Substitutions in a nanobody against PqqD

The target is coenzyme PQQ synthesis protein D (PqqD) from Methanobacterium: MNKIYDISSLVVADDVVSCNLDDEVAILNTQSGIYYGLDPIGAKIWNSLQKPCSISDLIELILEEYDVEEERFKTDLLDLVNDLKEKGLVKVNVSN

The starting nanobody, numbered sequentially like the target rather than by an antibody scheme: QVQLVESGGGSVQAGGSLRLSCAASGYTSGIAVVGWFRQAPGKEREGVAALFIEAGKTYYADSVKGRFTVSLDNAKNTVYLQMNSLKPEDTALYYCAAWERPGGLGGLAEDEGYWGQGTQVTVSA

Modelled complex:
């Protein structure tokens, strides 16, 4: 029997390479050839996703380091995560 | 805008070497990543090699590691792909690509990049 996984657990996808450029990150999808950039807060989120990470963990990480309003940040984070999934840059750790 | 022109493709027997060149022209000072992709008949295009210029970090597909080397000559605005120990499965149309530094637009900024027209590499058994 498979363990029930939190569907908000995320990790960087396999066909993606990235590089930190100062406090930003550059990301290349090696299949599509599309290149992406993330600003400093997005880069910190991206770097945390090099290992499986929950939405709750990401919220806690950013709120500890940045003085941002929690509800606005939660909304922005969900938008970013959906964008990353849509572009094939992260994958969701869920059992079928 | 940036224009990329590949050269150096051709036919070679297995075990041989070729060096591909990619001459860049236009406003190249903003280019942060350069790379090589290839597409064999009936297959999807795949990334072969890339160079993140400022950091000097390289990427190679597993199928070419140890055989291919990407490099940049800033004085000539030219990206190279040295291909050694070529195999028939390396036969493909090879494209040079370049991408500008990530934009600070908040959230995820996307760039499809600049692409050359491709140069054919054919490796016979």

All structures and binding outcomes here are computed predictions, not measurements.

1. What happens on changing the binder's alanine 55 to tyrosine and aspartate 111 to tryptophan? Ala55 (CDR2) grazes target Cys19, while Asp111 (CDR3) packs against target Tyr35 and shares a backbone hydrogen bond with it. Result: a large predicted loss, so the starting design remains the incumbent. No reliable complex emerges. Either new ring might crowd the interface, but their effects cannot be separated.

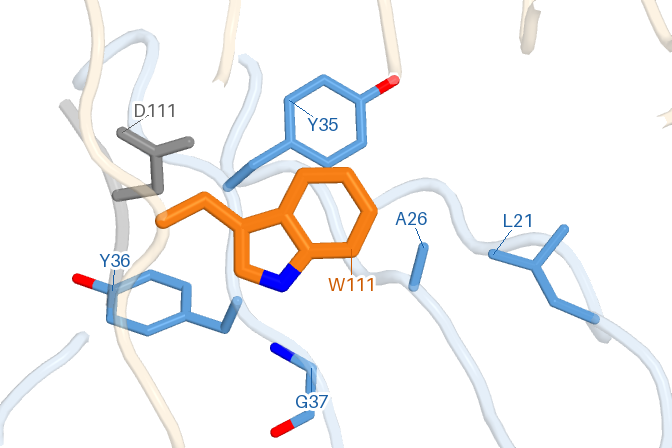
Aspartate 111 to tryptophan near target Tyr35, Tyr36 and Gly37, with the old side chain gray, the new one orange and target residues blue. Only one of the repeated predictions is pictured each time, with dashes for its possible hydrogen bonds; a bond that most other predictions lack is treated as absent in the text.

2. How does the binder fare with glycine 104 to arginine and alanine 109 to tryptophan, both in CDR3? Gly104 has no lasting target contact, and Ala109 bonds backbone to backbone with target Gly37. Result: predicted binding is weaker, and the incumbent stays. Trp109 keeps the bond and packs on Gly37, Arg104 finds no steady partner, and binder Gly107 gains a hydrogen bond to target Asp39. These contacts do not explain the loss.

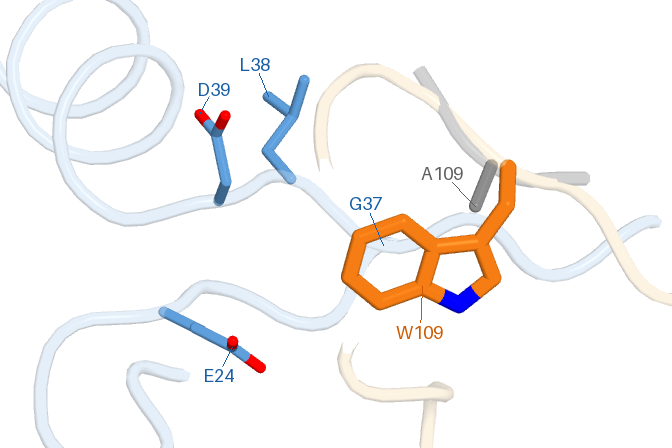
Alanine 109 to tryptophan, with target Glu24, Gly37, Leu38 and Asp39.

3. What follows from valine 33 to phenylalanine and tyrosine 59 to leucine? The binder's Val33 (CDR1) rests on target Tyr35, and its Tyr59 (CDR2) on target Val17 and Thr30. Result: the pair is expected to reduce affinity sharply and is dropped. The binder has no dependable placement. Enlarging one packing residue while shrinking another may spoil the fit at either site.

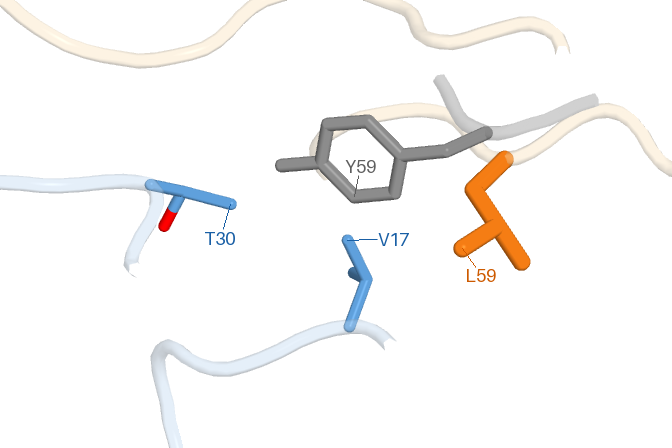
Tyrosine 59 to leucine, with target Val17 and Thr30.

4. What does aspartate 111 to glycine do on its own? This CDR3 residue of the binder meets target Tyr35 through packing and a backbone hydrogen bond. Result: a predicted gain, and the variant becomes the incumbent. Gly111 keeps only the bond. Binder Ala32 now packs on Tyr35 and binder Gly107 bonds to target Asp39, although binder Pro102 loses its packing on target Gly37 and binder Glu110 its salt bridge to target Lys87. Removing the side chain may let the loop settle more comfortably against the target's strand.

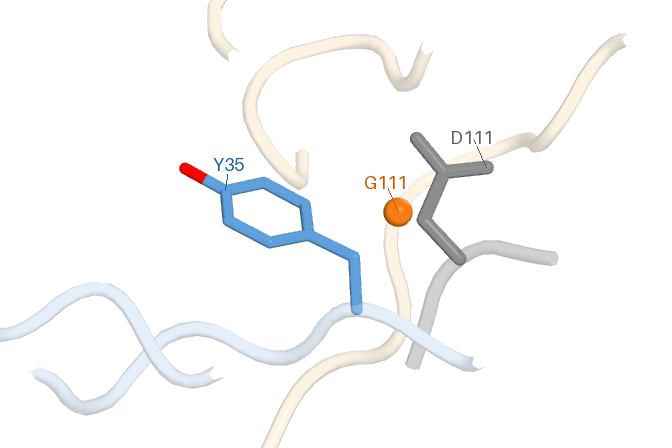
Aspartate 111 to glycine, with target Tyr35.

5. What comes of glutamate 100 to tryptophan, proline 102 to threonine and glutamate 110 to tyrosine in the binder's CDR3? Glu100 brushes target Tyr35, Pro102 lies on target Tyr35 and Tyr36, and Glu110 on target Ile34 and Tyr36. Result: predicted binding is much weaker, so none is kept. Trp100 and Tyr110 reach no new partners, Thr102 packs only on Tyr35, and binder Gly107 loses a hydrogen bond to target Asp39. The loop's shape may suffer, though no single substitution can be blamed.

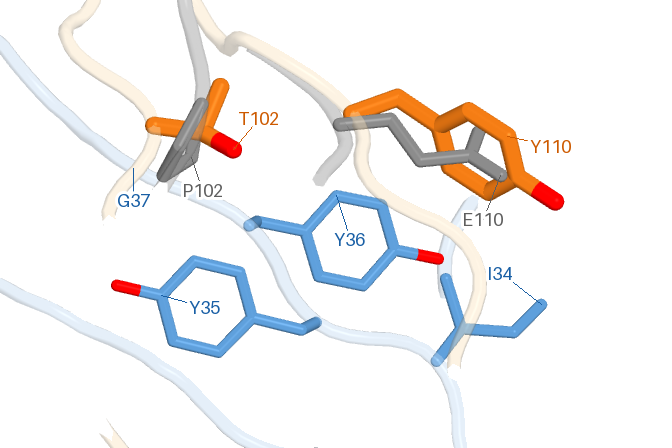
Glutamate 110 to tyrosine and proline 102 to threonine, with target Ile34, Tyr35, Tyr36 and Gly37.

6. How do phenylalanine 52 to tyrosine and alanine 55 to leucine affect binding? In the binder's CDR2, Phe52 covers target Val17, Ser18, Cys19 and Ala26, while Ala55 just reaches Cys19. Result: a large predicted loss leaves the incumbent in place. Leu55 packs on target Cys19 and Leu21, but Tyr52 retains only Cys19 and Ala26, and binder Ala32 loses its packing on target Tyr35. The added hydroxyl or the larger leucine may displace the ring from this mostly nonpolar patch.

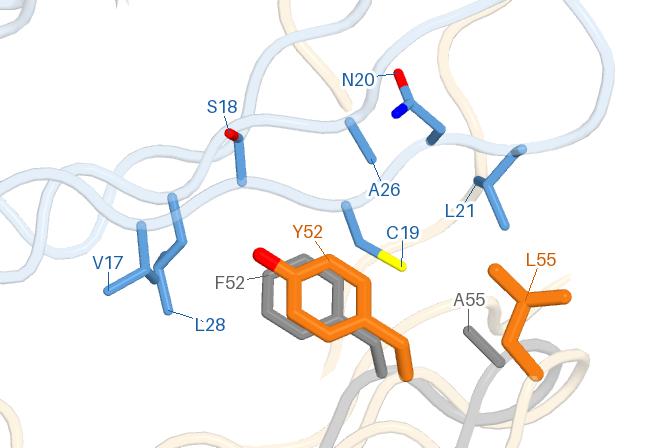
Phenylalanine 52 to tyrosine and alanine 55 to leucine, with target Val17, Ser18, Cys19, Leu21 and Ala26.

7. What is the effect of tryptophan 99 to tyrosine and arginine 101 to proline in the binder's CDR3? Trp99 packs on target Leu28, Gly33 and Tyr35 and hydrogen-bonds to the Gly33 backbone. Arg101 skims target Leu21 and Tyr35. Result: the pair is expected to enhance affinity, and both join the incumbent. Tyr99 preserves tryptophan's contacts, and Pro101 grazes Tyr35. Binder Pro102 shifts from target Tyr35 and Tyr36 to Gly37, while binder Ala32 no longer packs on Tyr35. The smaller ring may fit better, or proline may steady the loop.

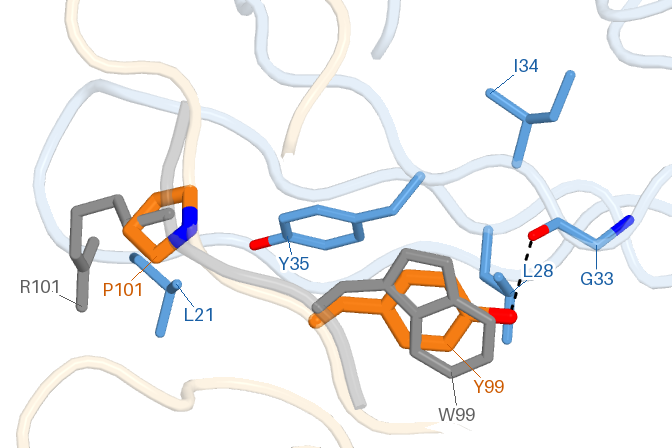
Tryptophan 99 to tyrosine and arginine 101 to proline, with target Leu21, Leu28, Gly33 and Tyr35.

8. Where do valine 33 to proline and glycine 106 to tyrosine lead? The binder's Val33 (CDR1) sits against target Tyr35, and its Gly106 (CDR3) lightly touches target Asp39. Result: predicted binding is far weaker, and the incumbent holds. The contacts are essentially unchanged and offer no explanation. Backbone strain is possible, since adding proline and removing glycine both restrict the chain.

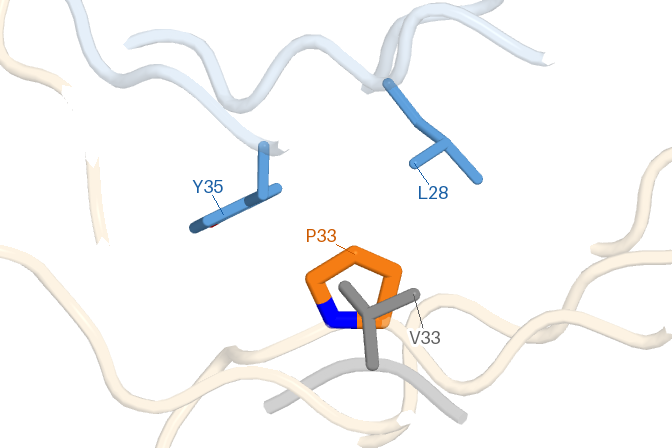
Valine 33 to proline, with target Leu28 and Tyr35.

9. What happens with glycine 30 to serine, glycine 106 to aspartate and alanine 109 to threonine? The binder's Gly30 (CDR1) has no steady target partner. In its CDR3, Gly106 grazes target Asp39 and Ala109 bonds to the backbone of target Gly37. Result: predicted binding is stronger, and all three enter the incumbent. Ser30 still lacks steady contact, Thr109 keeps the bond, and Asp106 brings a like charge near Asp39. Binder Leu105 now packs on target Glu24, Gly37 and Asp39, as binder Pro102 eases off Gly37. This new packing may outweigh any repulsion, but which substitution produces it is unknown.

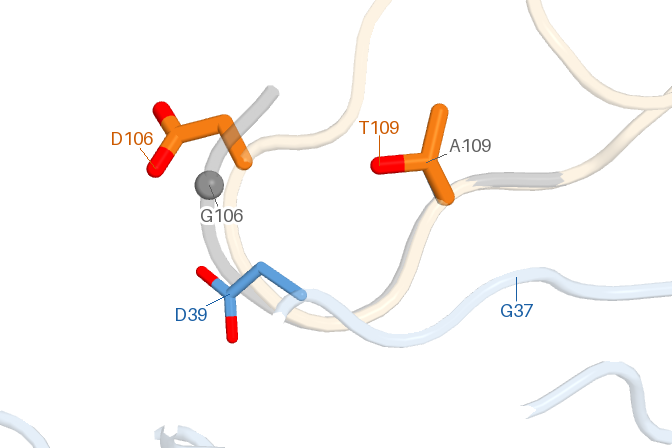
Alanine 109 to threonine and glycine 106 to aspartate, with target Gly37 and Asp39.

10. How does threonine 109 to tyrosine fare? The binder's Thr109 ties CDR3 to target Gly37 through a backbone hydrogen bond. Result: a large predicted loss, so threonine stays. Tyr109 keeps that bond, adds another to target Glu24 and packs on target Gly37 and Leu38. However, binder Leu105 loses its packing on target Glu24, Gly37 and Asp39. The ring probably competes with the leucine for space.

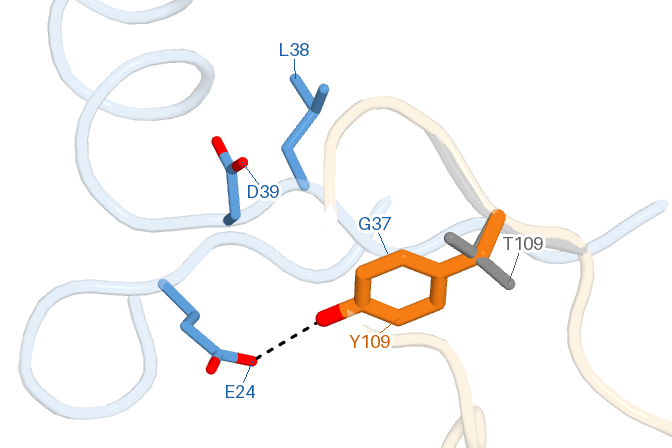
Threonine 109 to tyrosine, with target Glu24, Gly37, Leu38 and Asp39.

11. What does glutamate 110 to tyrosine do alone? In the binder's CDR3, Glu110 lies against target Ile34 and Tyr36. Result: it is expected to reduce affinity and is not retained. Tyr110 keeps those contacts and also packs on target Lys87, so lost packing is not the explanation. A negative charge may suit the neighborhood of that lysine even without a steady salt bridge.

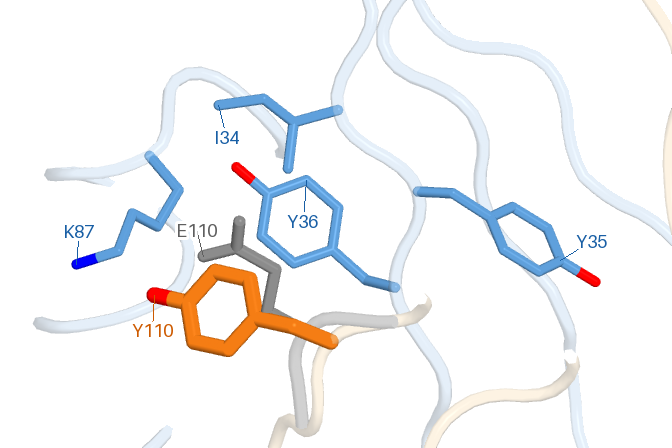
Glutamate 110 to tyrosine, with target Ile34, Tyr36 and Lys87.

12. What comes of proline 102 to asparagine, leucine 108 to tyrosine and threonine 109 to arginine in the binder's CDR3? Pro102 brushes target Tyr35 and Gly37, Leu108 nestles among target Tyr36, Leu38, Asp83, Leu84 and Leu89, and Thr109 bonds to the Gly37 backbone. Result: predicted binding is much weaker, and the incumbent stands. Arg109 keeps the bond and forms a salt bridge with target Glu24, while binder Glu110 forms one with target Lys87. But Asn102 has no steady contact, Tyr108 packs only on Tyr36 and Leu38, and binder Leu105 loses its packing. The charge pairs apparently cannot replace both leucines' fit.

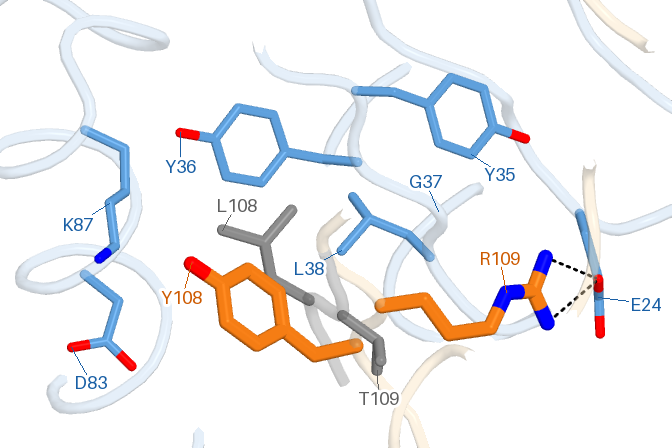
Leucine 108 to tyrosine and threonine 109 to arginine, with target Glu24, Tyr36, Gly37, Leu38 and Asp83.

13. What follows from glycine 111 to asparagine? The binder's Gly111 (CDR3) shares a backbone hydrogen bond with target Tyr35. Result: a predicted loss, so glycine remains. Asn111 keeps the bond, and the backbones of binder Gly35 and Ala97 gain bonds to target Tyr35. Binder Phe37 moves from target Thr30 to Leu28, while binder Tyr99 loses its Leu28 packing and its bond to target Gly33. With aspartate also ranking below glycine, a side chain here seems to disturb the fit around Tyr35.

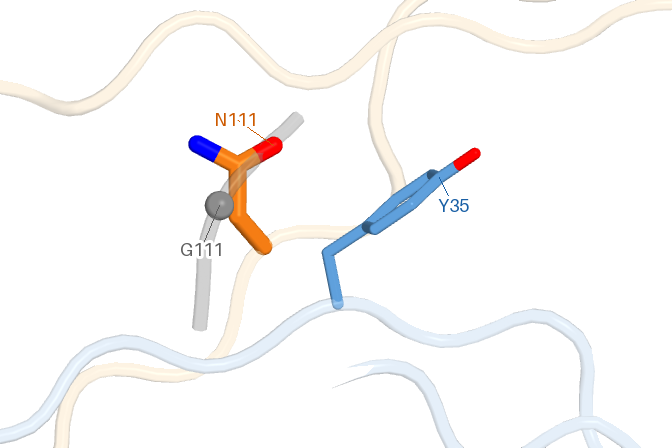
Glycine 111 to asparagine, with target Tyr35.

14. How does the binder respond to phenylalanine 52 to methionine, glutamate 54 to leucine and tyrosine 99 to valine? In its CDR2, Phe52 covers target Val17, Ser18, Cys19 and Ala26, and Glu54 meets target Leu21. Its Tyr99 (CDR3) packs on target Leu28, Gly33 and Tyr35 and bonds to Gly33. Result: the set is expected to reduce affinity greatly and is discarded. No trustworthy binding arrangement appears. Losing two central rings is a plausible cause, though the substitutions are not tested separately.

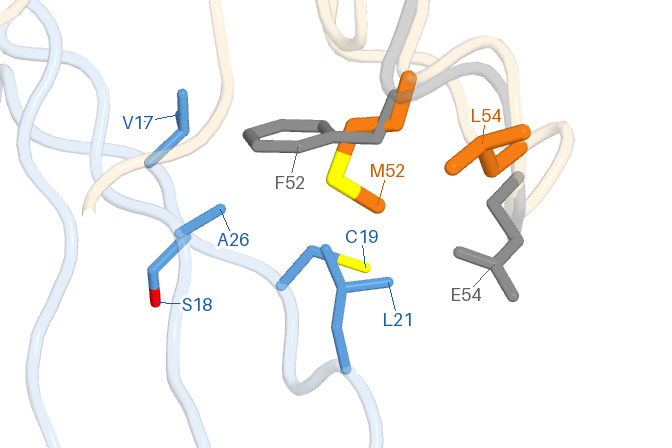
Phenylalanine 52 to methionine and glutamate 54 to leucine, laid onto the incumbent's pose, with target Val17, Ser18, Cys19, Leu21 and Ala26.

15. What do proline 101 to isoleucine and glycine 107 to tyrosine bring to the binder's CDR3? Pro101 grazes target Tyr35, and the Gly107 backbone hydrogen-bonds to target Asp39. Result: a large predicted loss, with the incumbent unchanged. Ile101 has no steady partner. Tyr107 keeps a backbone bond to Asp39, packs on target Asp39, Ile41, Asp76 and Leu80, and bonds to Asp76. Binder Pro102 gains packing on target Tyr35 and binder Leu108 on target Lys87, yet binder Leu105 loses its packing. A rearranged loop may cost more than the new contacts return.

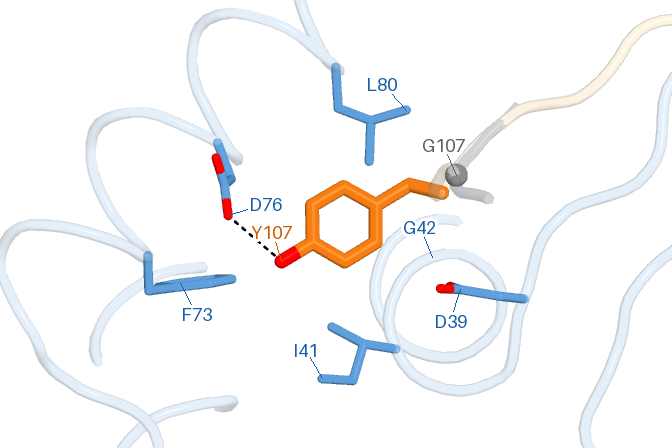
Glycine 107 to tyrosine, with target Asp39, Ile41, Asp76 and Leu80.

16. What is the effect of alanine 32 to isoleucine and tyrosine 99 to valine? The binder's Ala32 (CDR1) skims target Tyr35, while its Tyr99 (CDR3) spans target Leu28, Gly33 and Tyr35 and bonds to Gly33. Result: predicted binding is far weaker, and neither is kept. Both new residues pack on Tyr35, but Val99 misses Leu28 and Gly33, and binder Gly107 loses its bond to the target's Asp39 backbone. Valine is probably too short to stand in for an aromatic side chain, and its side chain cannot hydrogen-bond.

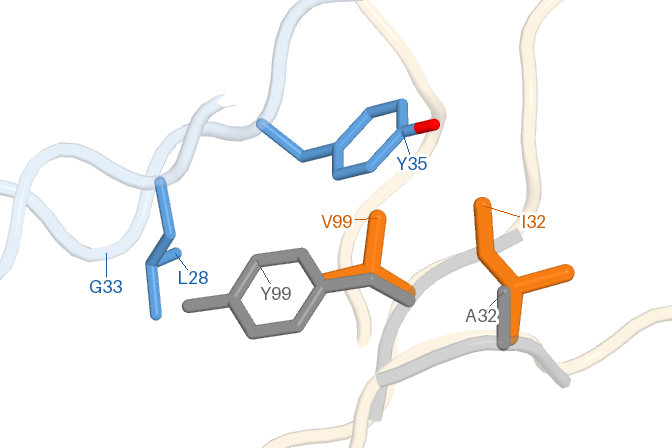
Tyrosine 99 to valine and alanine 32 to isoleucine, with target Leu28, Gly33 and Tyr35.

17. What does leucine 105 to glycine do? The binder's Leu105 (CDR3) rests on target Glu24, Gly37 and Asp39. Result: it is expected to reduce affinity, so leucine stays. Gly105 merely brushes Asp39. As a lone substitution, this supports the inference that the leucine's packing contributes, though glycine may also loosen the loop.

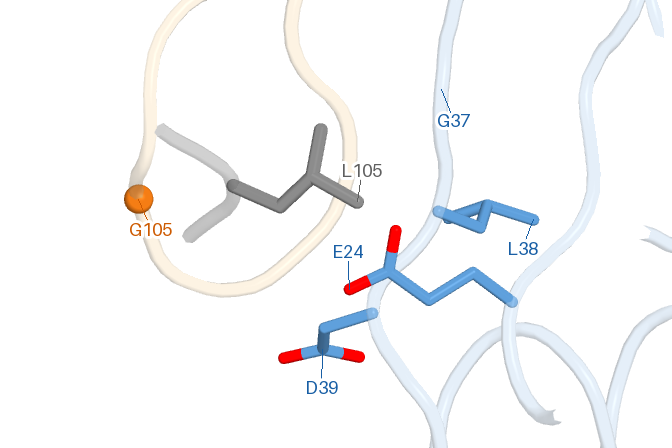
Leucine 105 to glycine, with target Glu24, Gly37 and Asp39.

18. What happens with phenylalanine 52 to lysine, tyrosine 59 to phenylalanine and tyrosine 99 to glycine? In the binder's CDR2, Phe52 covers target Val17, Ser18, Cys19 and Ala26, and Tyr59 meets target Val17 and Thr30. Its Tyr99 (CDR3) packs on target Leu28, Gly33 and Tyr35 and bonds to Gly33. Result: a large predicted loss, and the incumbent remains. No convincing complex forms. A charge on a mostly nonpolar patch and a gap at position 99 are likely contributors, while the effect of Phe59 is unresolved.

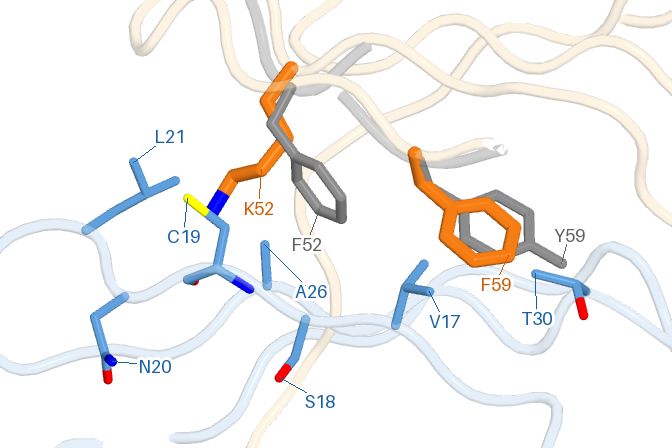
Phenylalanine 52 to lysine and tyrosine 59 to phenylalanine, laid onto the incumbent's pose, with target Val17, Ser18, Cys19, Ala26 and Thr30.

The best design is the incumbent from step 9, with a confidently modelled interface and far stronger predicted binding than the start. It carries Ser30, Tyr99, Pro101, Asp106, Thr109 and Gly111: QVQLVESGGGSVQAGGSLRLSCAASGYTSSIAVVGWFRQAPGKEREGVAALFIEAGKTYYADSVKGRFTVSLDNAKNTVYLQMNSLKPEDTALYYCAAYEPPGGLDGLTEGEGYWGQGTQVTVSA

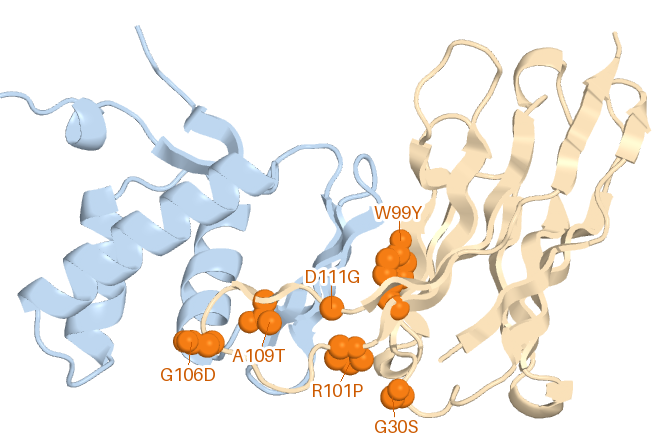
The final complex, with the target pale blue, the binder pale orange and side chains that differ from the start as orange spheres.

The predictions favor a CDR3 that follows the target's strand, with the backbones of binder Gly111, Thr109 and Gly107 bonding to target Tyr35, Gly37 and Asp39, respectively. Glycine is preferred at binder position 111 and a compact side chain at 109. Binder Leu105 covers target Glu24 and Gly37, binder Leu108 fits between the strand and the helix bearing target Leu84, and binder Glu110 does better than tyrosine near target Lys87.

The favored designs also keep an aromatic hydrogen-bond donor at binder position 99, against target Leu28, Gly33 and Tyr35, and binder Val33 on Tyr35. Binder Phe52 and Tyr59 cover the target's Val17 region. The evidence for these residues and for Leu108 comes from combined substitutions, so it is less certain. Binder framework residues Phe37, Arg45, Gly47 and Trp115, never varied, hold the target from Thr30 to Gly33.

The predictions argue against bulk at binder positions 109 and 111, probably also at 107, and against giving up the central aromatic rings. New hydrogen bonds and salt bridges repeatedly accompany weaker predicted binding when they come at the expense of existing packing.